Target, a bacterial EthD domain-containing protein: MIKTIGLLTRKDDWTHEQFMKHWVEVHAPLAHAVPGLRRYVQNHIKGERTRADIPATEVAIDGIAELWFDDQAALEAAAQTPEMKALHADGAKFIGRIRSYVIDEKTVIG

Starting nanobody: QVQLQESGGGLVQPGGSLRLSCAASGSVSNILIMGWYRQAPGKQREPVAISRSSGSTRYAEPVKGRFTISRDNAQNKVYLQMNSLKPEDTAVYYCWLVLRADLDHSWGQGTQVTVSS

This is the structural model for those sequences.
Amino acid sequence: MIKTIGLLTRKDDWTHEQFMKHWVEVHAPLAHAVPGLRRYVQNHIKGERTRADIPATEVAIDGIAELWFDDQAALEAAAQTPEMKALHADGAKFIGRIRSYVIDEKTVIG
Amino acid sequence: QVQLQESGGGLVQPGGSLRLSCAASGSVSNILIMGWYRQAPGKQREPVAISRSSGSTRYAEPVKGRFTISRDNAQNKVYLQMNSLKPEDTAVYYCWLVLRADLDHSWGQGTQVTVSS
């Protein structure tokens, strides 16, 4: 399994609530249709936690998307599909900024 | 504009079967995805089955082995054969499609399926 995460920031003229609603109601059906996408998790941010010993930073994101594929080849093949293109086209309607990472997961406690 | 009309819903006993049908009309020239979603009272709309233009399918885990999606591309119809129905399958079932050209969604008005003794 290969995992990617996307850190998503809404468009300037959207509220956080509008972003969350569109993401789950409109965007998620499109993600479900992407071939080779094994797992898709939307992390809807409900609030933040702080620590007294480490200064907080401003929350710059509205959501965290997690996507799993079998391997890099499966990810690249999915990127060529019209279903993924539909997903990205919808994303461009409500996401103002995105940063994505390829993740090497280290399970410490199962 | 695309219009979706579901039919085939109703009341059925546990273990029974229903066949849902959805007809797409209007500006339907190239359908990328057709599928079914459902929404039980007080719950979020959830996926049931997807049929892609490639011929491949995806099913939600609770319905695997019990439900079968099929499509008639010539008539722009999609079907959901629902077997071994359970009370937890009670929901409004919505037809859904995505057009290849503009990648927009369309939803039907829904058809009620009720599974009870």
């Amino acid at each position: 399994m290969i995992k990617t995460i996307g850190l998503l920031t809404r468009k300037d003229d959207w509220t956080h609530e509008q972003f969350m609603k569109h993401w789950v109601e409109v965007h998620a059906p499109l993600a479900h249709a992407v071939p080779g996408l094994r797992r898709y998790v939307q992390n809807h941010i409900k609030g933040e936690r702080t620590r007294a010993d480490i200064p907080a930073t401003e929350v710059a994101i509205d959501g965290i998307a997690e996507l799993w594929f079998d391997d890099q080849a499966a990810l690249e093949a999915a990127a060529q599909t019209p279903e993924m293109k539909a997903l990205h086209a919808d994303g461009a309607k409500f996401i103002g900024r995105i940063r994505s990472y390829v993740i090497d997961e280290k399970t410490v406690i199962g | 504009q695309v219009q979706l009309q579901e039919s085939g819903g109703g009341l059925v006993q546990p273990g029974g079967s229903l066949r849902l049908s959805c007809a797409a009309s209007g500006s339907v020239s190239n359908i990328l995805i057709m599928g079914w979603y459902r929404q039980a009272p007080g719950k979020q709309r959830e996926p049931v089955a997807i049929s892609r233009s490639s011929g491949s399918t995806r099913y939600a885990e609770p319905v695997k082995g019990r439900f079968t999606i099929s499509r008639d591309n010539a008539q722009n119809k999609v079907y959901l054969q629902m077997n071994s129905l359970k009370p937890e399958d009670t929901a409004v079932y919505y037809c859904w499609l995505v057009l290849r050209a503009d990648l927009d969604h369309s939803w039907g008005q829904g058809t009620q399926v009720t599974v009870s003794s």

The target site comprises helical residues between Glu25 and Ala33, a loop from Val34 to Leu37, and more helical residues between Pro82 and Lys93. Numbering runs sequentially along each chain, without an antibody scheme. All structures and binding changes here are computed rather than measured. Each variant is built on and compared with the template, the best design so far, and only improvements carry forward.

Problem: What follows from mutating arginine 100 to glutamate and aspartate 104 to asparagine in the binder's CDR3?

Solution: The pair is predicted to strengthen binding and enters the template. Arg100 only grazes target Pro82, while Asp104 forms a salt bridge with target Lys93. Neither replacement makes a lasting contact, and some packing elsewhere disappears, so the contacts do not explain the gain.

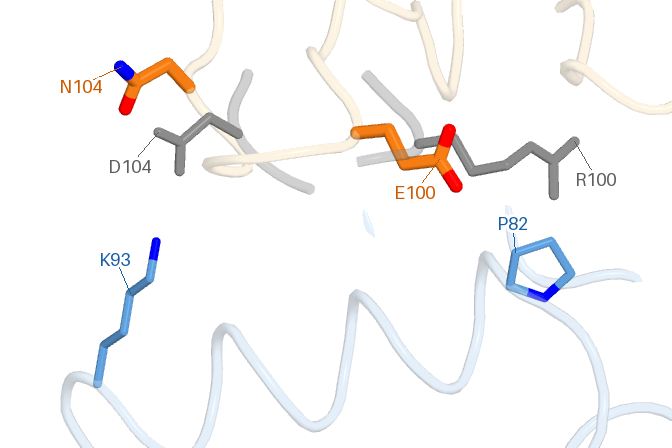
Arginine 100 to glutamate and aspartate 104 to asparagine, with old side chains gray, new ones orange, and target Pro82 and Lys93 blue. Dashes in these pictures mark polar contacts in a single prediction; some don't hold up in repeat predictions, and the text doesn't count them.

Problem: How does isoleucine 50 to threonine in CDR2 fare?

Solution: It is predicted to weaken binding. Ile50 rests against target Ala33, and the smaller, polar threonine touches both Ala33 and His32. However, binder Arg52 loses its hydrogen bond to the Ala33 backbone, which may outweigh the contacts gained.

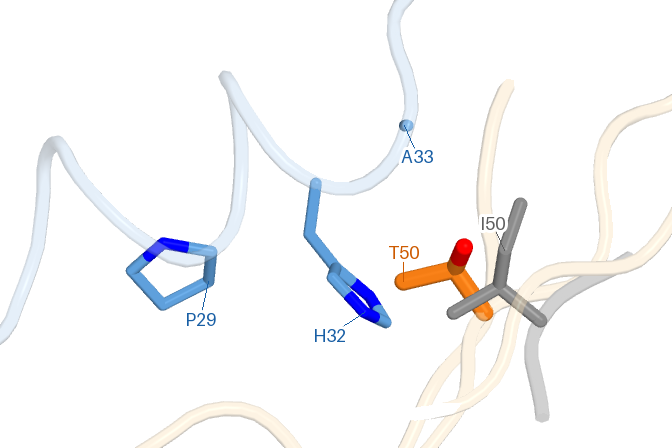
Isoleucine 50 to threonine, near target Pro29, His32 and Ala33.

Problem: What do leucine 32 to phenylalanine in CDR1 and leucine 103 to tyrosine in CDR3 do together?

Solution: They are predicted to diminish binding. Phe32 extends leucine's contact with target Pro82 to Glu83 and Ala86, while Tyr103 keeps target Ala86 and Ala89. Binder Ile33 loses target Ala33, hinting that added bulk disturbs neighboring packing.

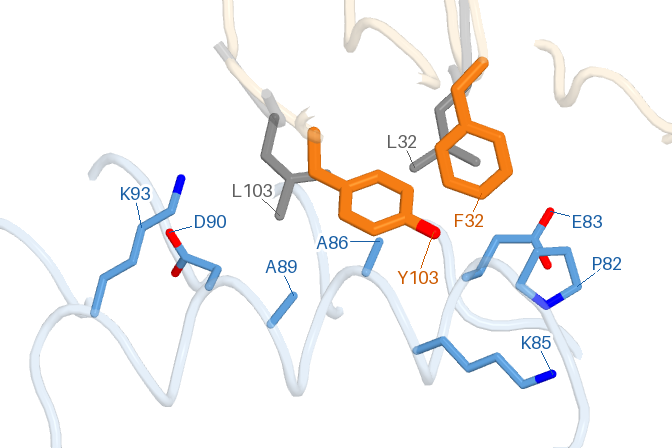
Leucine 32 to phenylalanine and leucine 103 to tyrosine, near target Pro82, Glu83, Ala86 and Ala89.

Problem: What about arginine 58 to tyrosine in CDR2 with aspartate 102 to glycine in CDR3?

Solution: This variant is predicted to weaken binding. Arg58 donates hydrogen bonds to the target backbone at His32 and Leu37, whereas tyrosine merely brushes His32. A new bond from the Gly102 backbone to target Lys93 apparently cannot compensate.

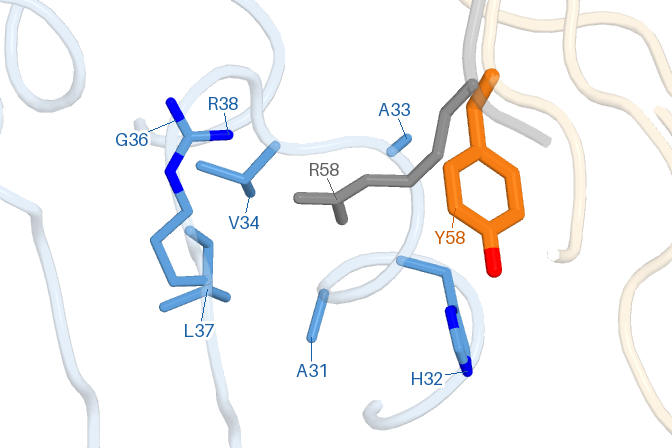
Arginine 58 to tyrosine, beside target His32, Val34 and Leu37.

Problem: How does the binder respond to serine 53 to alanine in CDR2 plus leucine 103 to tyrosine?

Solution: The combination is predicted to boost binding, and both mutations are kept. Ser53 scarcely reaches target Glu83, and alanine has no stable partner. Tyr103 adds target Lys85 to Ala86 and Ala89, while binder Leu32 regains target Glu83. The ring's broader coverage of the helix may help, though neither mutation is tested alone.

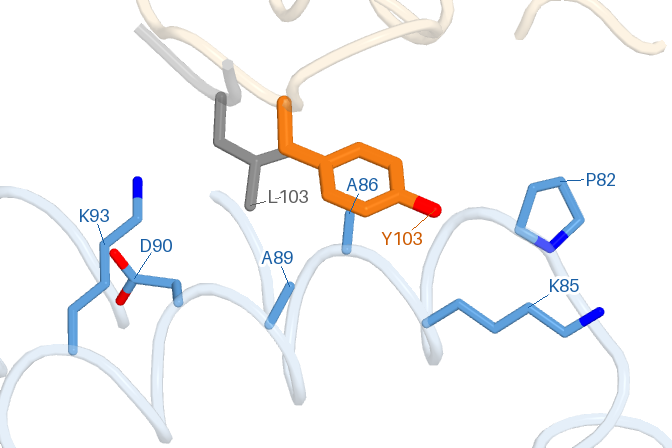
Leucine 103 to tyrosine, beside target Lys85, Ala86 and Ala89.

Problem: What does isoleucine 50 to threonine do on this template?

Solution: It is predicted to weaken binding greatly. Isoleucine lies against target His32 and Ala33; threonine hydrogen-bonds to His32 but leaves Ala33. Binder Arg52 again loses its backbone bond, despite gaining a salt bridge to target Glu83. Nonpolar bulk at position 50 may help position Arg52.

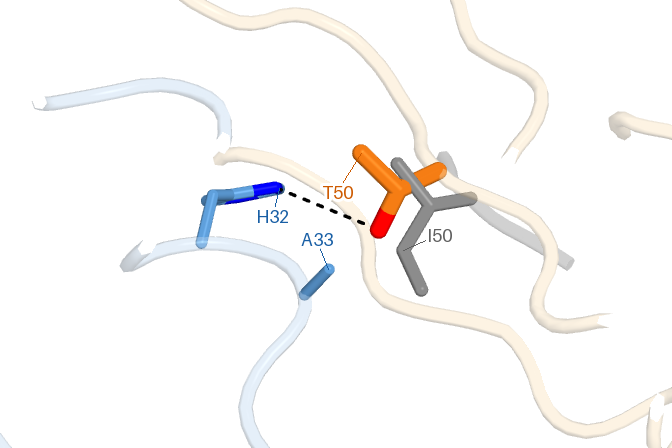
Isoleucine 50 to threonine, with target His32 and Ala33.

Problem: What is the effect of tyrosine 103 to phenylalanine?

Solution: Binding is predicted to stay about the same, and the template keeps tyrosine. Both rings cover target Lys85, Ala86 and Ala89, suggesting that the hydroxyl contributes little.

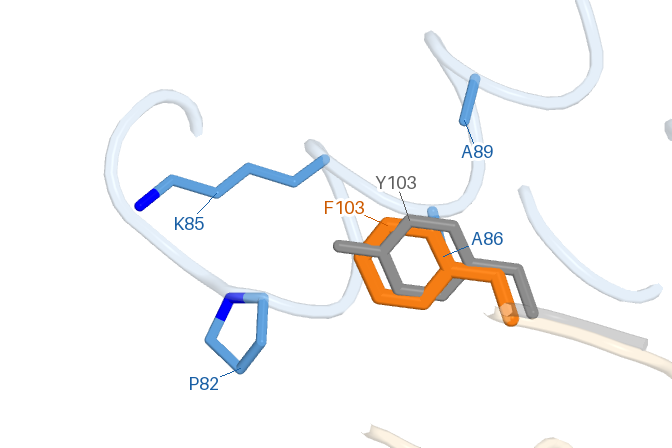
Tyrosine 103 to phenylalanine, with target Lys85, Ala86 and Ala89.

Problem: How does isoleucine 50 to arginine turn out?

Solution: The mutation is predicted to diminish binding sharply. The variant cannot be placed reliably, so its contacts are unknown. A long, charged side chain plausibly fits poorly where isoleucine meets target His32 and Ala33.

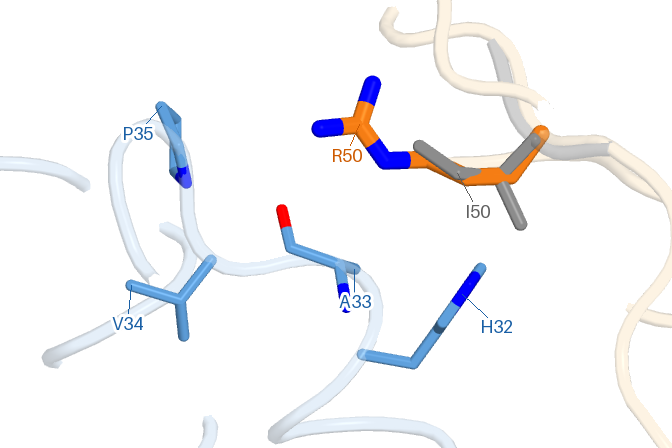
Isoleucine 50 to arginine, overlaid on the template's pose near target His32 and Ala33.

Problem: What comes of leucine 32 to tyrosine with tyrosine 103 to arginine?

Solution: Together they are predicted to weaken binding severely. The template's residues cover target Pro82, Glu83, Lys85, Ala86 and Ala89, but the variant has no dependable modelled pose. Disrupted packing along this helix is a possible cause, attributable to either mutation or both.

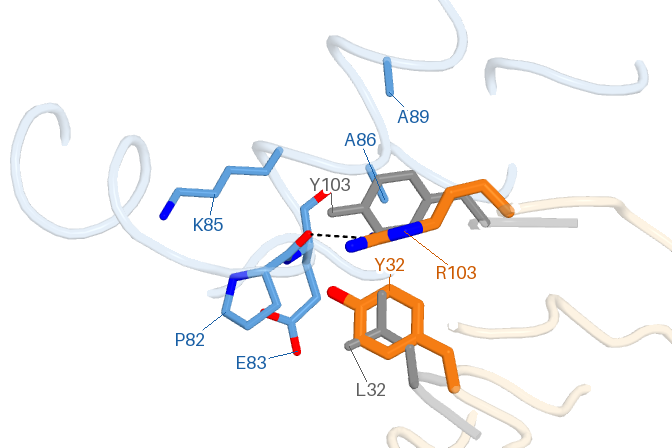
Leucine 32 to tyrosine and tyrosine 103 to arginine, near target Pro82, Glu83 and Ala86.

Problem: What if isoleucine 50 to arginine accompanies arginine 52 to lysine in CDR2?

Solution: This too is predicted to diminish binding greatly. In the template, Ile50 and Arg52 both engage target Ala33; the variant's placement is uncertain. Arg50 alone already produces a large predicted loss, so little can be inferred about lysine.

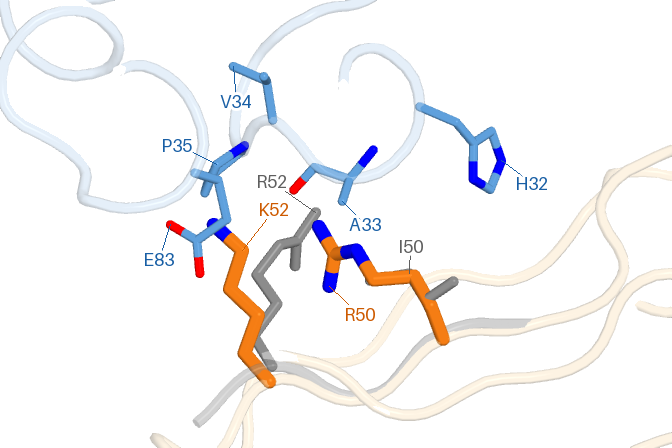
Isoleucine 50 to arginine and arginine 52 to lysine, overlaid on the template's pose near target Ala33 and Pro35.

Problem: How do arginine 52 to alanine and arginine 58 to threonine affect the design?

Solution: They are predicted to weaken binding drastically. The arginines hydrogen-bond to the target backbone at His32, Ala33, Val34 and Leu37. In a shifted pose, Ala52 just skims Ala33 and Thr58 leans on His32. These short side chains probably cannot reach the same carbonyls.

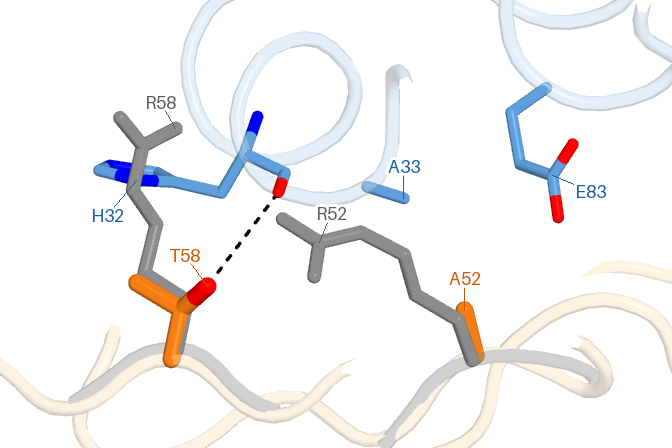
Arginine 52 to alanine and arginine 58 to threonine near target His32 and Ala33, with the old binder overlaid on the new pose.

Problem: What does arginine 52 to glutamine do alone?

Solution: It is predicted to diminish binding. Glutamine preserves the bond to target Ala33 but gives up packing against Pro35 and Glu83, and binder Arg58 loses its bond to target Leu37. Arginine's length therefore seems to matter alongside its hydrogen bonding.

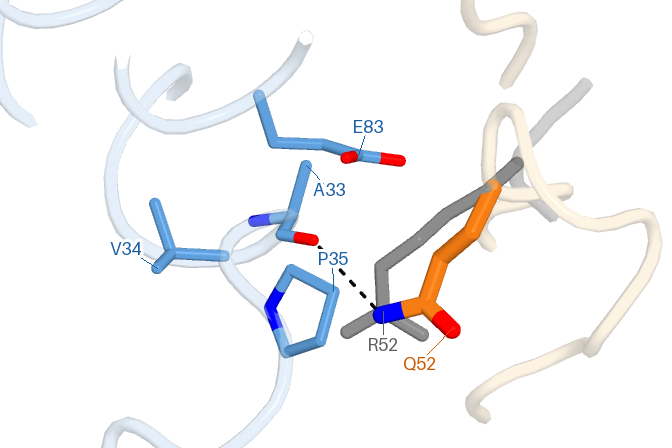
Arginine 52 to glutamine, with target Ala33, Pro35 and Glu83.

Problem: What results from leucine 32 to histidine plus tryptophan 96 to isoleucine in CDR3?

Solution: The variant is predicted to weaken binding greatly. The binder repositions, and its residue 32 trades target Pro82 and Glu83 for Ala33. Trp96 spans target Pro29 and Leu30, whereas isoleucine reaches only Pro29. Reduced hydrophobic coverage at either position could be responsible.

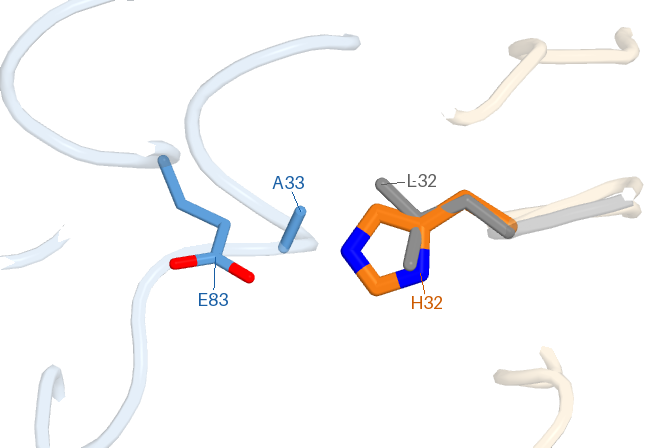
Leucine 32 to histidine near target Ala33 and Glu83, with the old binder overlaid on the new pose.

Problem: How does isoleucine 33 to tyrosine in CDR1 fare alongside arginine 52 to tyrosine?

Solution: The pair is predicted to diminish binding steeply. Tyr33 retains target Ala33 and Glu83 and adds Leu30, while Tyr52 bonds to the target backbone at Pro29 instead of Ala33. The pose moves and binder Arg58 loses its bonds to target Val34 and Leu37, suggesting that the rings displace CDR2.

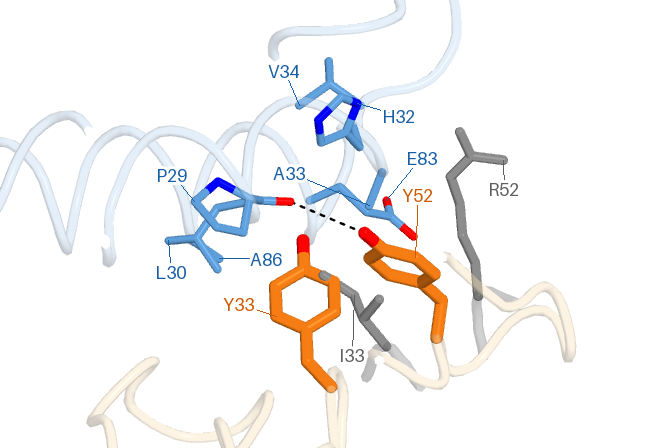
Isoleucine 33 to tyrosine and arginine 52 to tyrosine, with target Pro29, Leu30, Ala33 and Glu83.

Problem: What happens with tyrosine 103 to tryptophan and histidine 105 to arginine in CDR3?

Solution: These mutations are predicted to weaken binding severely. Trp103 keeps tyrosine's partners, but Arg105 touches only target Val26, where histidine also reaches Leu30. Charge beside this nonpolar patch may be costly, although tryptophan's bulk could contribute.

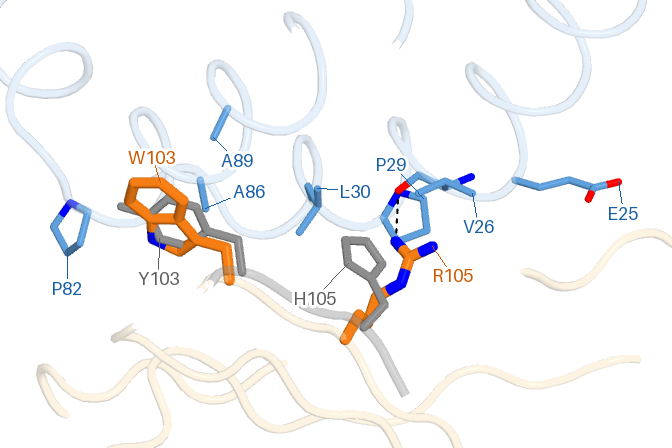
Tyrosine 103 to tryptophan and histidine 105 to arginine, near target Val26, Leu30 and Ala86.

Problem: What is the outcome of histidine 105 to glutamine?

Solution: Glutamine is predicted to strengthen binding and joins the template. Histidine sits against target Val26 and Leu30; glutamine keeps Leu30 and hydrogen-bonds to the Val26 backbone. Its flexible, neutral amide probably suits a backbone carbonyl amid nonpolar side chains.

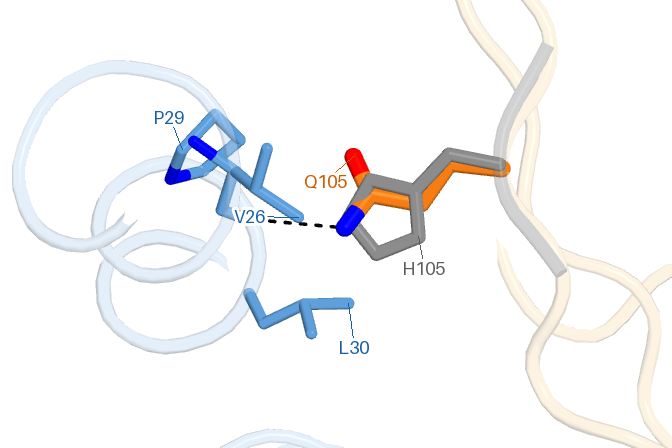
Histidine 105 to glutamine, beside target Val26, Pro29 and Leu30.

Problem: What about arginine 52 to glycine with arginine 58 to histidine?

Solution: The combination is predicted to diminish binding. Gly52 hardly meets the target, and His58 bonds to target His32 without reproducing the arginines' backbone bonds. The pose shifts, and new bonds from the binder backbone at Ala53 and Ser54 to target Glu83 seem insufficient to compensate.

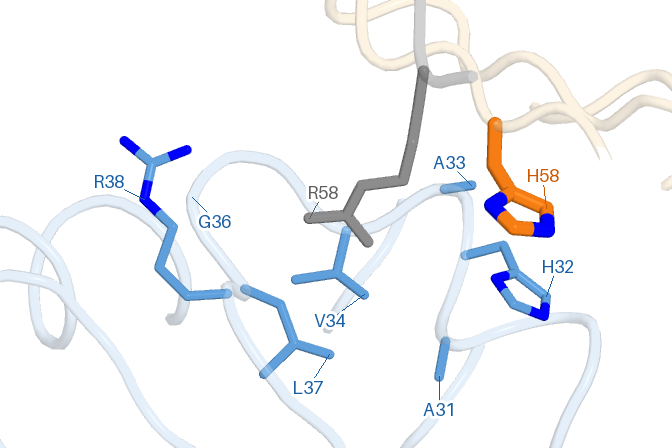
Arginine 58 to histidine, with target His32, Val34 and Leu37.

The best design carries serine 53 to alanine, arginine 100 to glutamate, leucine 103 to tyrosine, aspartate 104 to asparagine and histidine 105 to glutamine. Together they are predicted to strengthen binding greatly over the start, with a confidently modelled interface.

Final nanobody: QVQLQESGGGLVQPGGSLRLSCAASGSVSNILIMGWYRQAPGKQREPVAISRASGSTRYAEPVKGRFTISRDNAQNKVYLQMNSLKPEDTAVYYCWLVLEADYNQSWGQGTQVTVSS

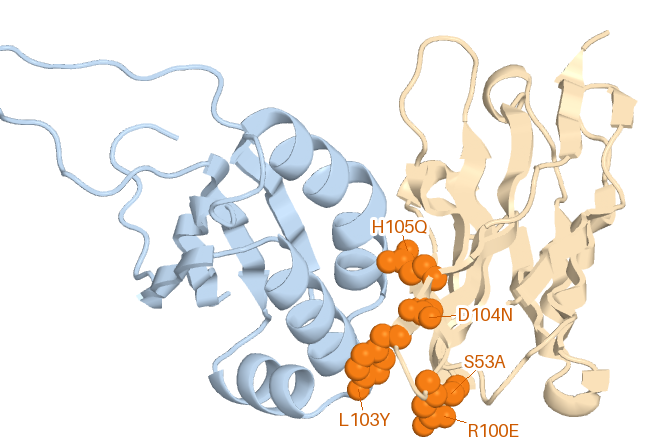
The final complex, with the target pale blue, the binder pale orange and the mutated side chains as orange spheres.

Against this target, the predictions favor long hydrogen-bond donors in CDR2: Arg52 for the target backbone at Ala33, and Arg58 for that at His32, Val34 and Leu37, although Arg58 is only ever changed in paired mutations. Beside them, nonpolar Ile50 is preferred to threonine or arginine. In CDR3, they favor tyrosine or phenylalanine at 103 over target Lys85, Ala86 and Ala89, and neutral glutamine at 105 by target Val26 and Leu30.

Hydrophobic packing completes the modelled interface. Binder Leu32 and Ile33 cover target Pro82, Glu83 and Ala33, while binder Tyr37, Trp96 and Trp107 gather around target Pro29. The predictions discourage shortening the CDR2 arginines and, less certainly because the mutations come in pairs, putting rings at binder positions 32, 33 or 52, shrinking Trp96, or placing arginine at 103 or 105.